Q: The target is a lipocalin-like domain-containing protein from unclassified Desulfobacterales, possibly one domain of it: MKTFKIALFLVLMTILQTGCGTMNNAPGGNVPEDIRRVFVGMWEGEYVDHEGNLLRTWMQNRSEDGTYTIVFFHHTEEGIYKSTQKGKWWIDRHRFYEIAPDVMEEPEIYRFEILSENEIRFRSIVKDYEFIDRRIQDCHDVETI

The starting design is a 63-residue minibinder: MREYELRFDNILYTVYIDDDTIEMVAGSSIFEMKRKGKKVSDDDILAFLREVLAQGLFSRPPA

The two are predicted to dock like this:
């Protein structure tokens, strides 16, 4: 049992038997770094309705610092519209979180299954909704994006 | 270029309309679309944008 100083109360409590169990994380994450690193990179996915219509595709860049940029393409009868968002992502245990604070009040939360290094399934914890992100294997040099 | 404000669900969007494009912005979130030369009033465009927002433009599943 370790004594804590009230004046220096960390957002993360350090409860340890002198061991180094404290994780230095971006917001919200208590997950092994090797697991978290799988989510980093460029990803694409799609949403298809129950009738088989492609309604939405996206490309998301998840950065190691816990930020992301996502581009959506929305497929409508009038054409394809583009939207771009920036936000934060993190993993806590077995849940993936993401939030675009400019347009969301609360994070979207998913359970996930790592199918391979290039393919992750996500399932919303509140909706009957799932998707698969597939890694874009675009290892161009020099920050092309 | 013409600039408007549009409030939806307590978020303030700034809308920029010119002859070629429509752009709607909240912070770093951007929606954009090219115009095809249709003769559509700015008021009709703003109404359309409210409709798109109601459909959950910024979430993965539809609203």
């Amino acid at each position: 049992m370790k004594t804590f100083k009230i004046a220096l109360f960390l957002v993360l409590m350090t409860i340890l038997q002198t061991g180094c169990g404290t994780m230095n994380n971006a917001p919200g994450g208590n997950v092994p770094e090797d697991i978290r690193r799988v989510f980093v990179g460029m990803w694409e996915g799609e949403y298809v309705d129950h009738e088989g219509n492609l309604l939405r595709t996206w490309m998301q860049n998840r950065s190691e610092d816990g930020t992301y940029t996502i581009v959506f393409f929305h497929h409508t009868e009038e054409g394809i519209y583009k939207s771009t968002q920036k936000g934060k992502w993190w993993i806590d245990r077995h849940r993936f979180y993401e939030i675009a604070p400019d347009v969301m009040e609360e994070p979207e939360i998913y359970r996930f299954e790592i199918l391979s290094e290039n393919e992750i399934r996500f399932r919303s914890i509140v909706k009957d909704y799932e998707f698969i992100d597939r890694r874009i294997q675009d290892c161009h040099d020099v920050e092309t994006i | 270029m013409r600039e408007y404000e549009l409030r939806f669900d307590n978020i303030l969007y700034t809308v920029y309309i010119d002859d070629d494009t429509i752009e709607m912005v909240a912070g770093s979130s951007i929606f954009e679309m090219k115009r095809k030369g249709k003769k559509v009033s700015d008021d009709d465009i703003l109404a359309f944008l409210r409709e798109v927002l109601a459909q959950g433009l910024f979430s993965r599943p539809p609203a």

How does it sit?

A: The binder's fourth strand pairs with a target strand, I30 with the target's T84 and E32 with its K82. The binder's tail runs across the target's sheet, placing R60 among the target's F72, Y129, F131 and E98. These structures, like every change in binding that follows, are computed rather than measured.

Q: Each design makes replacements in the incumbent, the best binder so far. S28 hydrogen-bonds to the target's D102 and rests on its K86, while S29 grazes its Q85 and V103. Should I expect S28H with S29E to leave predicted binding intact, or change it?

A: Change it, much for the worse, with no reliable pose. Larger side chains may crowd this turn, and glutamate may repel the target's D102.

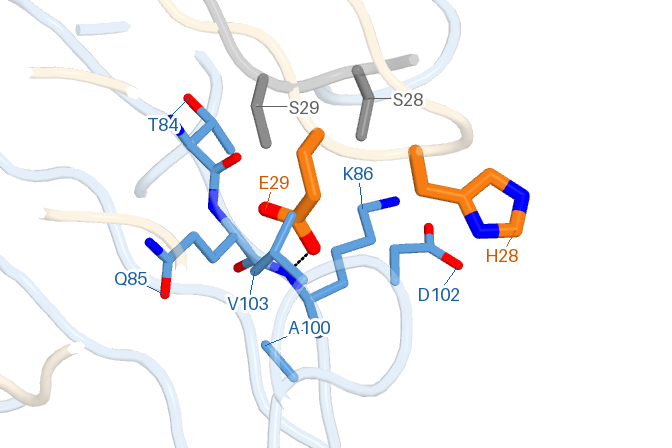
S29E and S28H near the target's Q85, K86 and D102, with old side chains gray, new ones orange and target residues blue. Each close-up shows one of several predicted models, with close polar atoms joined by dashes; some don't hold up in repeat predictions, and the text doesn't count them.

Q: G56 skims the target's R56, and R60 forms a salt bridge with its E98 amid aromatic rings. Is modelled binding worse or better with G56Q and R60V?

A: Worse, and the placement becomes uncertain. Valine lacks arginine's reach and charge, a plausible cause, though losing glycine's flexibility could also matter.

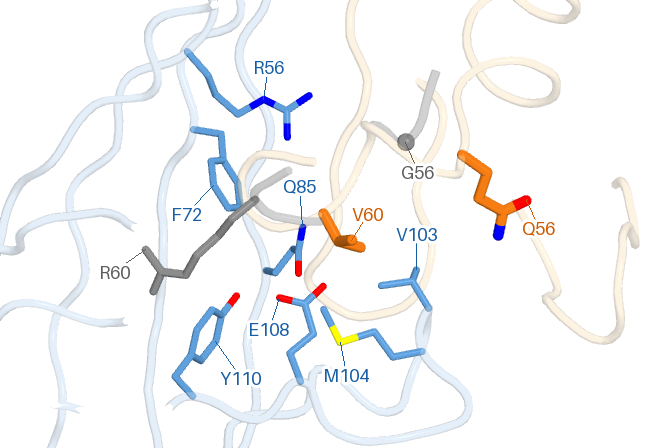
R60V and G56Q overlaid on the incumbent's pose, near the target's R56, F72 and E108.

Q: A26 and G27 lightly touch the target's D102, and A26 also its V103. True or false: A26Y with G27D would boost predicted affinity.

A: False; it drops steeply, and no dependable pose emerges. The turn may lack room for tyrosine, or dislike an acid beside the target's D102.

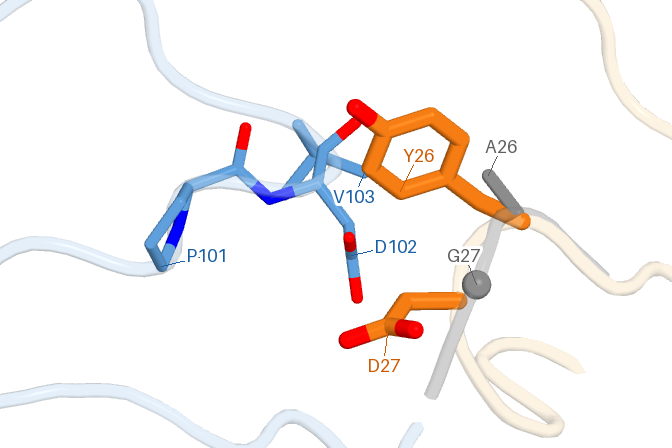
A26Y and G27D overlaid on the incumbent's pose, by the target's P101, D102 and V103.

Q: F48 lies against the target's Y81, and F58 against its Q85 and V103. Do F48L and F58L bring about stronger predicted binding than the incumbent's?

A: No; it roughly matches, so the incumbent stays. Both leucines lose packing, but L58 keeps a backbone hydrogen bond to the target's Q85, and the binder's S29 settles against that residue. Neither ring seems indispensable here.

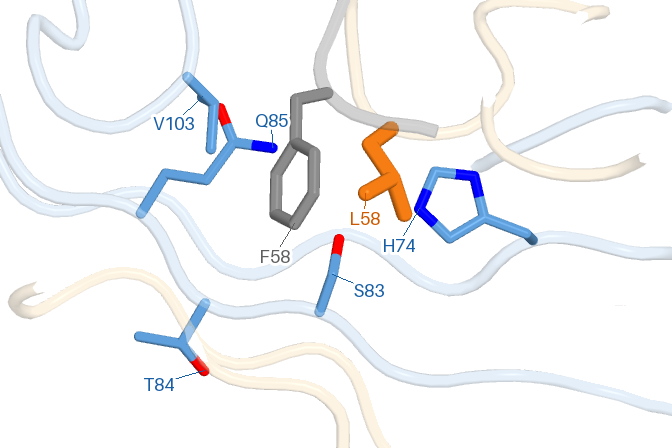
F58L beside the target's S83, Q85 and V103.

Q: I30 pairs with the target's T84, F31 covers its Y81 and S83, and F58 meets its Q85 and V103. What should I expect from I30L, F31N and F58M?

A: Far weaker predicted binding, without a trustworthy pose. Polar asparagine may be a poor cover for the target's Y81, but any of the three could contribute.

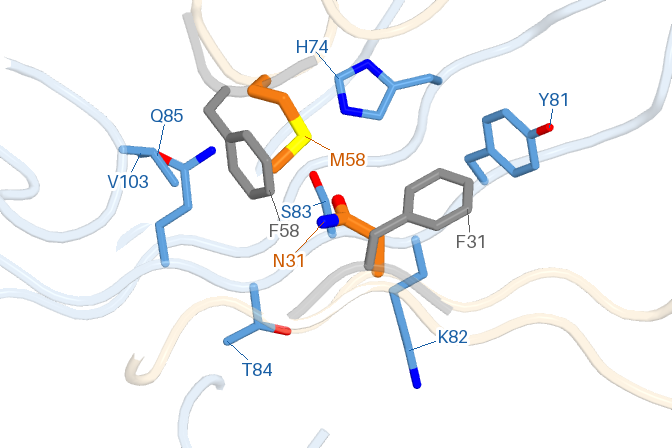
F58M and F31N near the target's Y81, S83, Q85 and V103.

Q: I11 and F58 both touch the target's V103, and F48 its Y81. Is predicted binding worse or better with I11P, F48L and F58V?

A: Much worse, with no settled placement. F48L was tolerated earlier, so suspicion falls on the others. Proline lacks the backbone NH that strand pairing uses and may disrupt the binder's second strand.

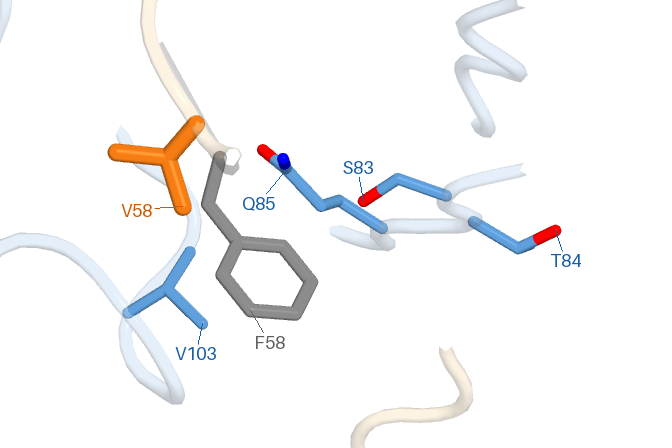
F58V by the target's S83, Q85 and V103.

Q: Through their backbones, I30 bonds to the target's T84 and S59 to its R56. True or false: I30N with S59T would raise predicted affinity.

A: False; it stays about level, and neither is kept. Both bonds survive, and the N30 side chain adds one to the target's T84 backbone. Position 30 apparently need not be hydrophobic.

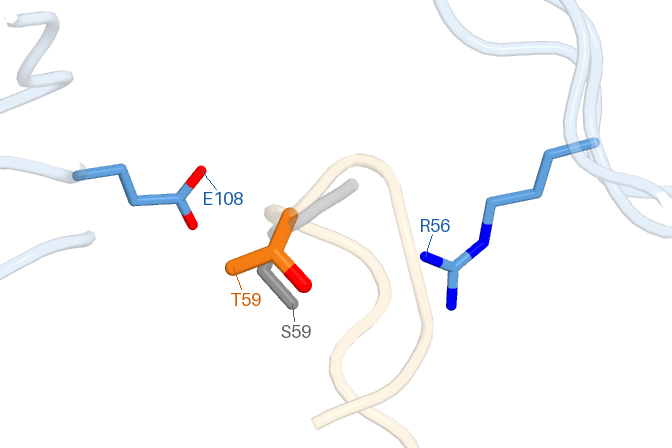
S59T near the target's R56 and E108.

Q: Beside the I30 pairing, E32 meets the target's K82 with both a backbone bond and a salt bridge. Do I30L and E32V strengthen modelled binding?

A: No; it is about equal, and the incumbent remains. The salt bridge goes, but both backbone pairings hold, suggesting that the main chain does most of the work at these positions.

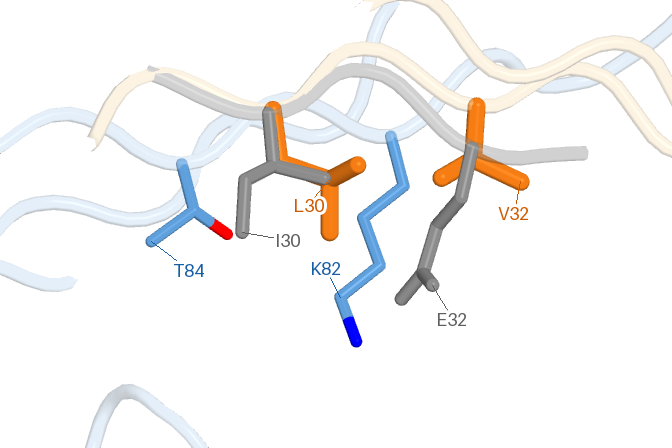
I30L and E32V opposite the target's K82 and T84.

Q: S29 brushes the target's Q85 and V103, and F31 sits on its Y81 and S83. Should I expect S29A with F31L to alter predicted binding?

A: Yes, for the worse, and the pose is doubtful. Losing serine's hydroxyl or shrinking the ring could be responsible, but the contacts do not say which.

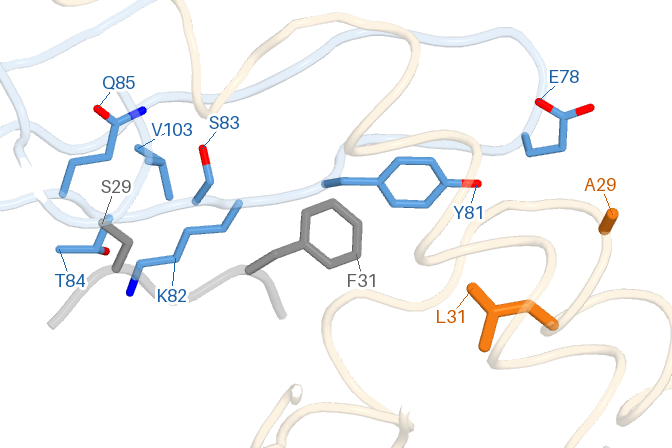
F31L and S29A overlaid on the incumbent's pose, near the target's Y81, S83 and Q85.

Q: E32 pairs with the target's K82, and F58 leans on its Q85 and V103. Is predicted binding worse or better with E32D and F58L?

A: Far worse, with no credible pose. F58L was tolerated in another combination, which points toward E32D. Aspartate keeps the charge but suits strands poorly, whereas the tolerated valine suits them well.

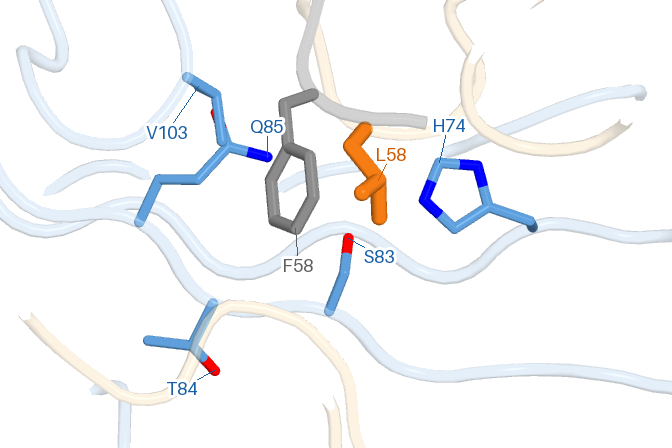
F58L next to the target's H74, Q85 and V103.

Q: L57 rests on the target's H74 and S83, and R60 reaches its E98. True or false: L57Y with R60F would boost predicted affinity.

A: False; it goes down, and the pose is unresolved. Phenylalanine might suit the surrounding rings but cannot form a salt bridge, and tyrosine may be too bulky at 57.

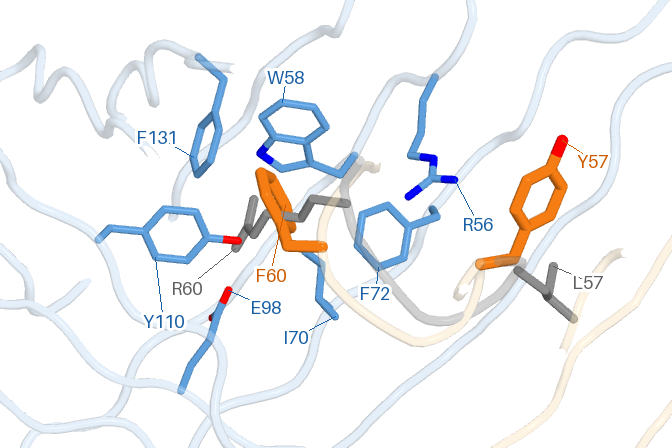
R60F and L57Y with the target's W58, F72, E98 and F131.

Q: A26 skims the target's D102 and V103, F31 contacts its Y81 and S83, and L57 its H74 and S83. Do A26G, F31Y and L57K give stronger predicted binding?

A: No, it weakens sharply, leaving no firm pose. Glycine may loosen the third strand, or the new hydroxyl and charge may be awkward to bury.

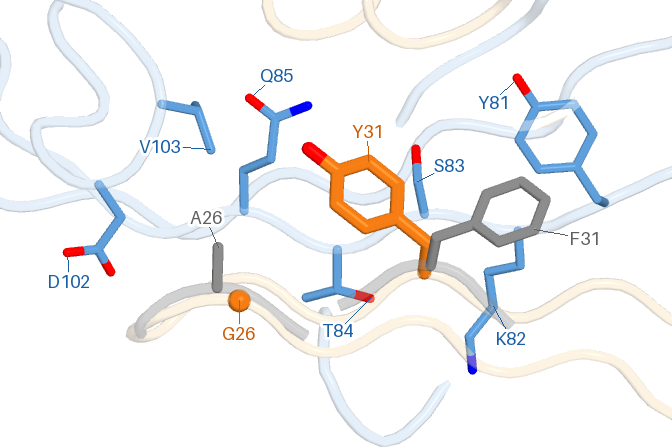
F31Y and A26G near the target's Y81, S83, D102 and V103.

Q: V52, in the helix, has no lasting target contact, and P61 lies on the target's K127 and Y129. Should I expect V52N with P61E to leave predicted binding intact?

A: It changes for the better, and this becomes the incumbent. E61 hydrogen-bonds to the target's S124 and, through its backbone, to Y110, despite the like charge of the target's E108 nearby. The binder's S59 now bonds to that E108, and R60 meets the target's W58. Removing proline may let the tail settle, though N52, still without steady contact, could help indirectly.

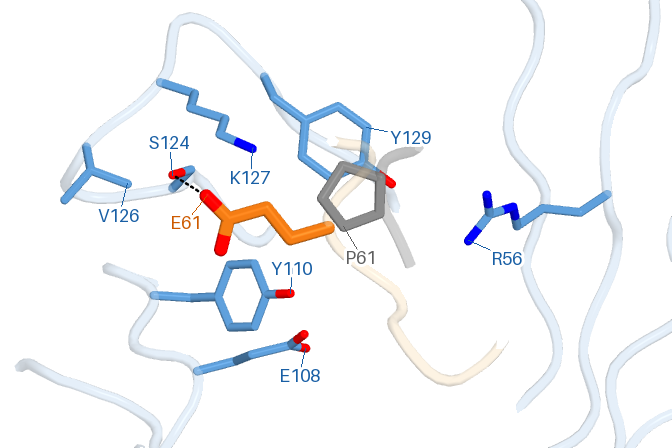
P61E among the target's E108, Y110, S124 and K127.

Q: In this incumbent, Y13 contacts the target's V103, I30 pairs with its T84, and A63 grazes its K127. Is modelled binding worse or better with Y13I, I30F and A63L?

A: Much worse, and the placement is unreliable. Position 30 accepted leucine and asparagine, but a ring may be too large. Lost packing from Y13 is another candidate.

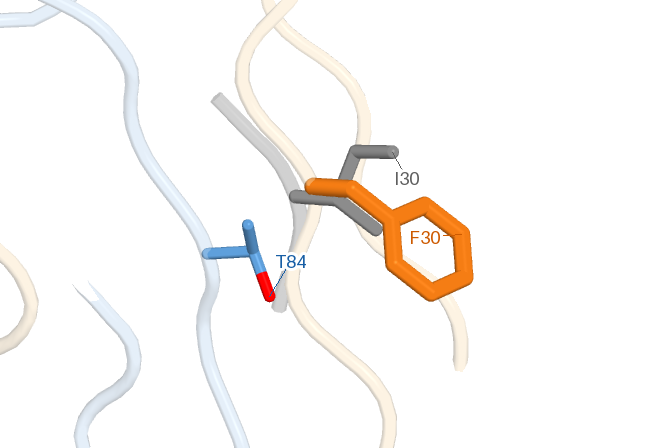
I30F opposite the target's T84.

Q: E32 pairs with the target's K82, L57 touches its H74, and R60 now bridges its E98 and D133. True or false: E32Y, L57S and R60H would raise predicted affinity.

A: False; it falls a long way, although a pose persists. Y32 keeps the strand pairing, and the S57 backbone bonds to the target's H74 and S83. H60 still packs among the rings and hydrogen-bonds to the target's E98, but both salt bridges vanish, the likeliest cost.

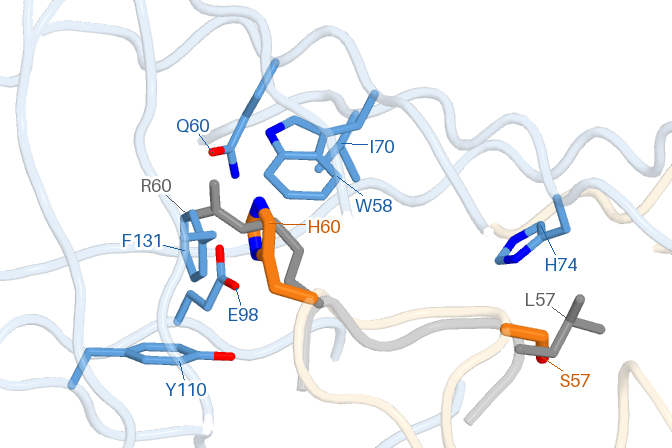
R60H and L57S with the target's W58, H74, E98 and F131.

Q: S59 bonds to the target's R56 and E108, and R60 joins its E98 and D133. Do S59L and R60M bring about stronger predicted binding?

A: No, it is far weaker, with no convincing pose. Methionine is long but uncharged and leucine has no hydroxyl, so the tail probably loses its polar anchors.

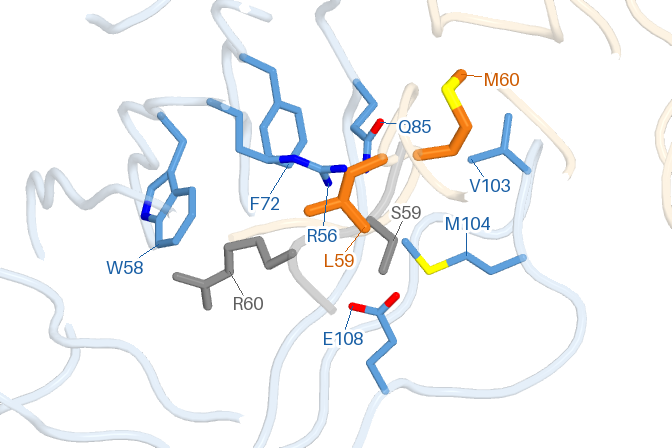
R60M and S59L overlaid on the incumbent's pose, near the target's R56, W58, F72 and E108.

Q: F31 covers the target's Y81 and S83, L57 touches its H74, and A63 brushes its K127. What should I expect from F31L, L57A and A63G?

A: Better predicted binding, and all three carry forward. L31 keeps the ring's partners, so the earlier setback may reflect S29A or the different background. The A57 backbone bonds to the target's H74 and S83, G63 to its K127, and N52 to its Y81. Smaller residues may let the main chain approach, though serine made the same bonds at 57 in a design that fared badly.

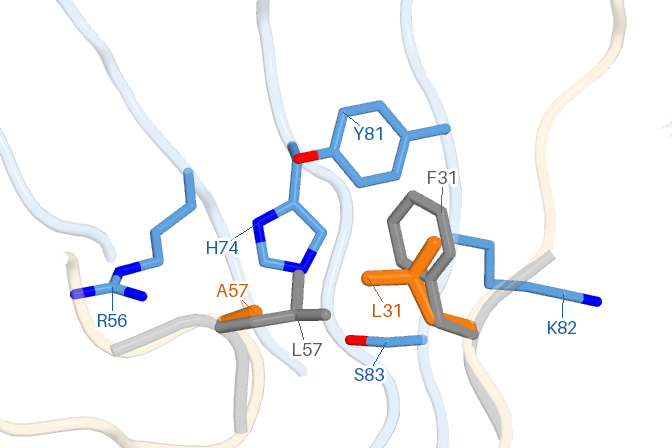
F31L and L57A by the target's H74, Y81 and S83.

Q: D9 only skims the target's E105, and F48 now hardly reaches its Y81. Is predicted binding worse or better with D9K and F48K?

A: Far better, making this the incumbent. K48 forms a salt bridge with the target's E78, while K9 remains at the fringe of its E105. The binder's I11 and A57 gain packing, though N52 loses its hydrogen bond. Both lysines plausibly complement the target's acidic loops, but their shares cannot be separated.

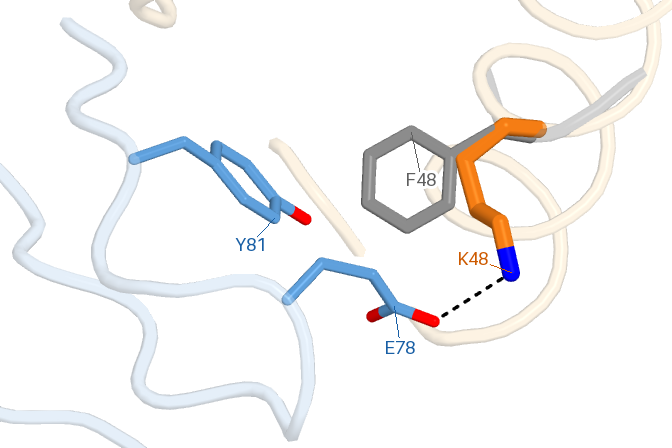
F48K near the target's E78 and Y81.

Q: V25 makes no steady target contact, while backbone bonds join I30 to the target's T84 and Q55 to its R56. True or false: V25K, I30V and Q55D would boost predicted affinity.

A: False; it stays about level, and the incumbent stands. K25 finds no partner and both backbone bonds persist, probably because they depend little on these side chains.

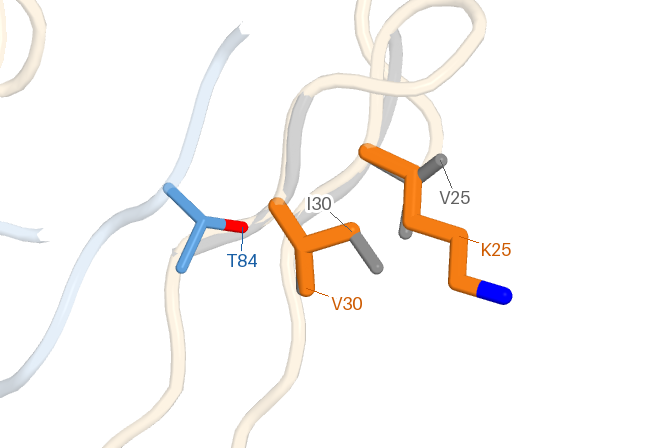
I30V across from the target's T84.

Q: Which design is best overall?

A: The one carrying D9K, F31L, F48K, V52N, L57A, P61E and A63G. Its modelled interface is confident, and it is predicted to bind far better than the start: MREYELRFKNILYTVYIDDDTIEMVAGSSILEMKRKGKKVSDDDILAKLRENLAQGAFSREPG

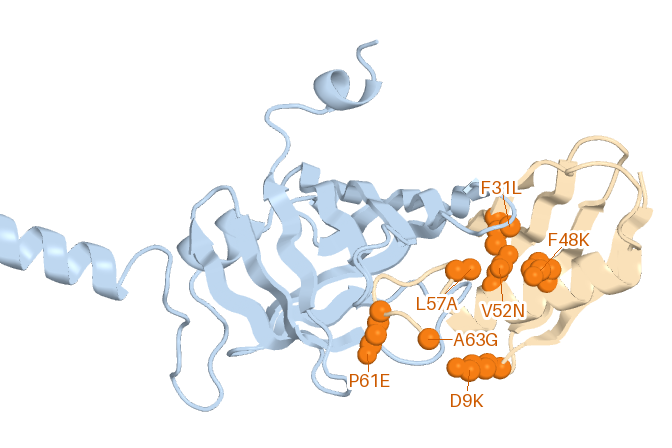
The final complex, target pale blue and binder pale orange, with side chains that differ from the start as orange spheres.

Q: What does this target want from a binder?

A: The predictions favor strand pairing from binder positions 30 and 32 to the target's T84 and K82, with some freedom of side chain. They favor hydrophobic residues at 31 over the target's Y81, and at 11, 13 and 58 around its V103.

In the tail, they favor arginine at 60, packed among rings and bridging the target's E98 and D133; every design replacing it fared worse, though always alongside other changes. Around it, the best design has small residues at 57 and 63, a hydroxyl at 59 and glutamate at 61. Lysines at 48 and 9 are favored near the target's E78 and E105.

The likely things to avoid, all inferred from combined replacements, are bulk or acid at 26 to 29 near the target's D102, a ring at 30, polar groups at 31, and poor strand formers such as proline at 11 or aspartate at 32.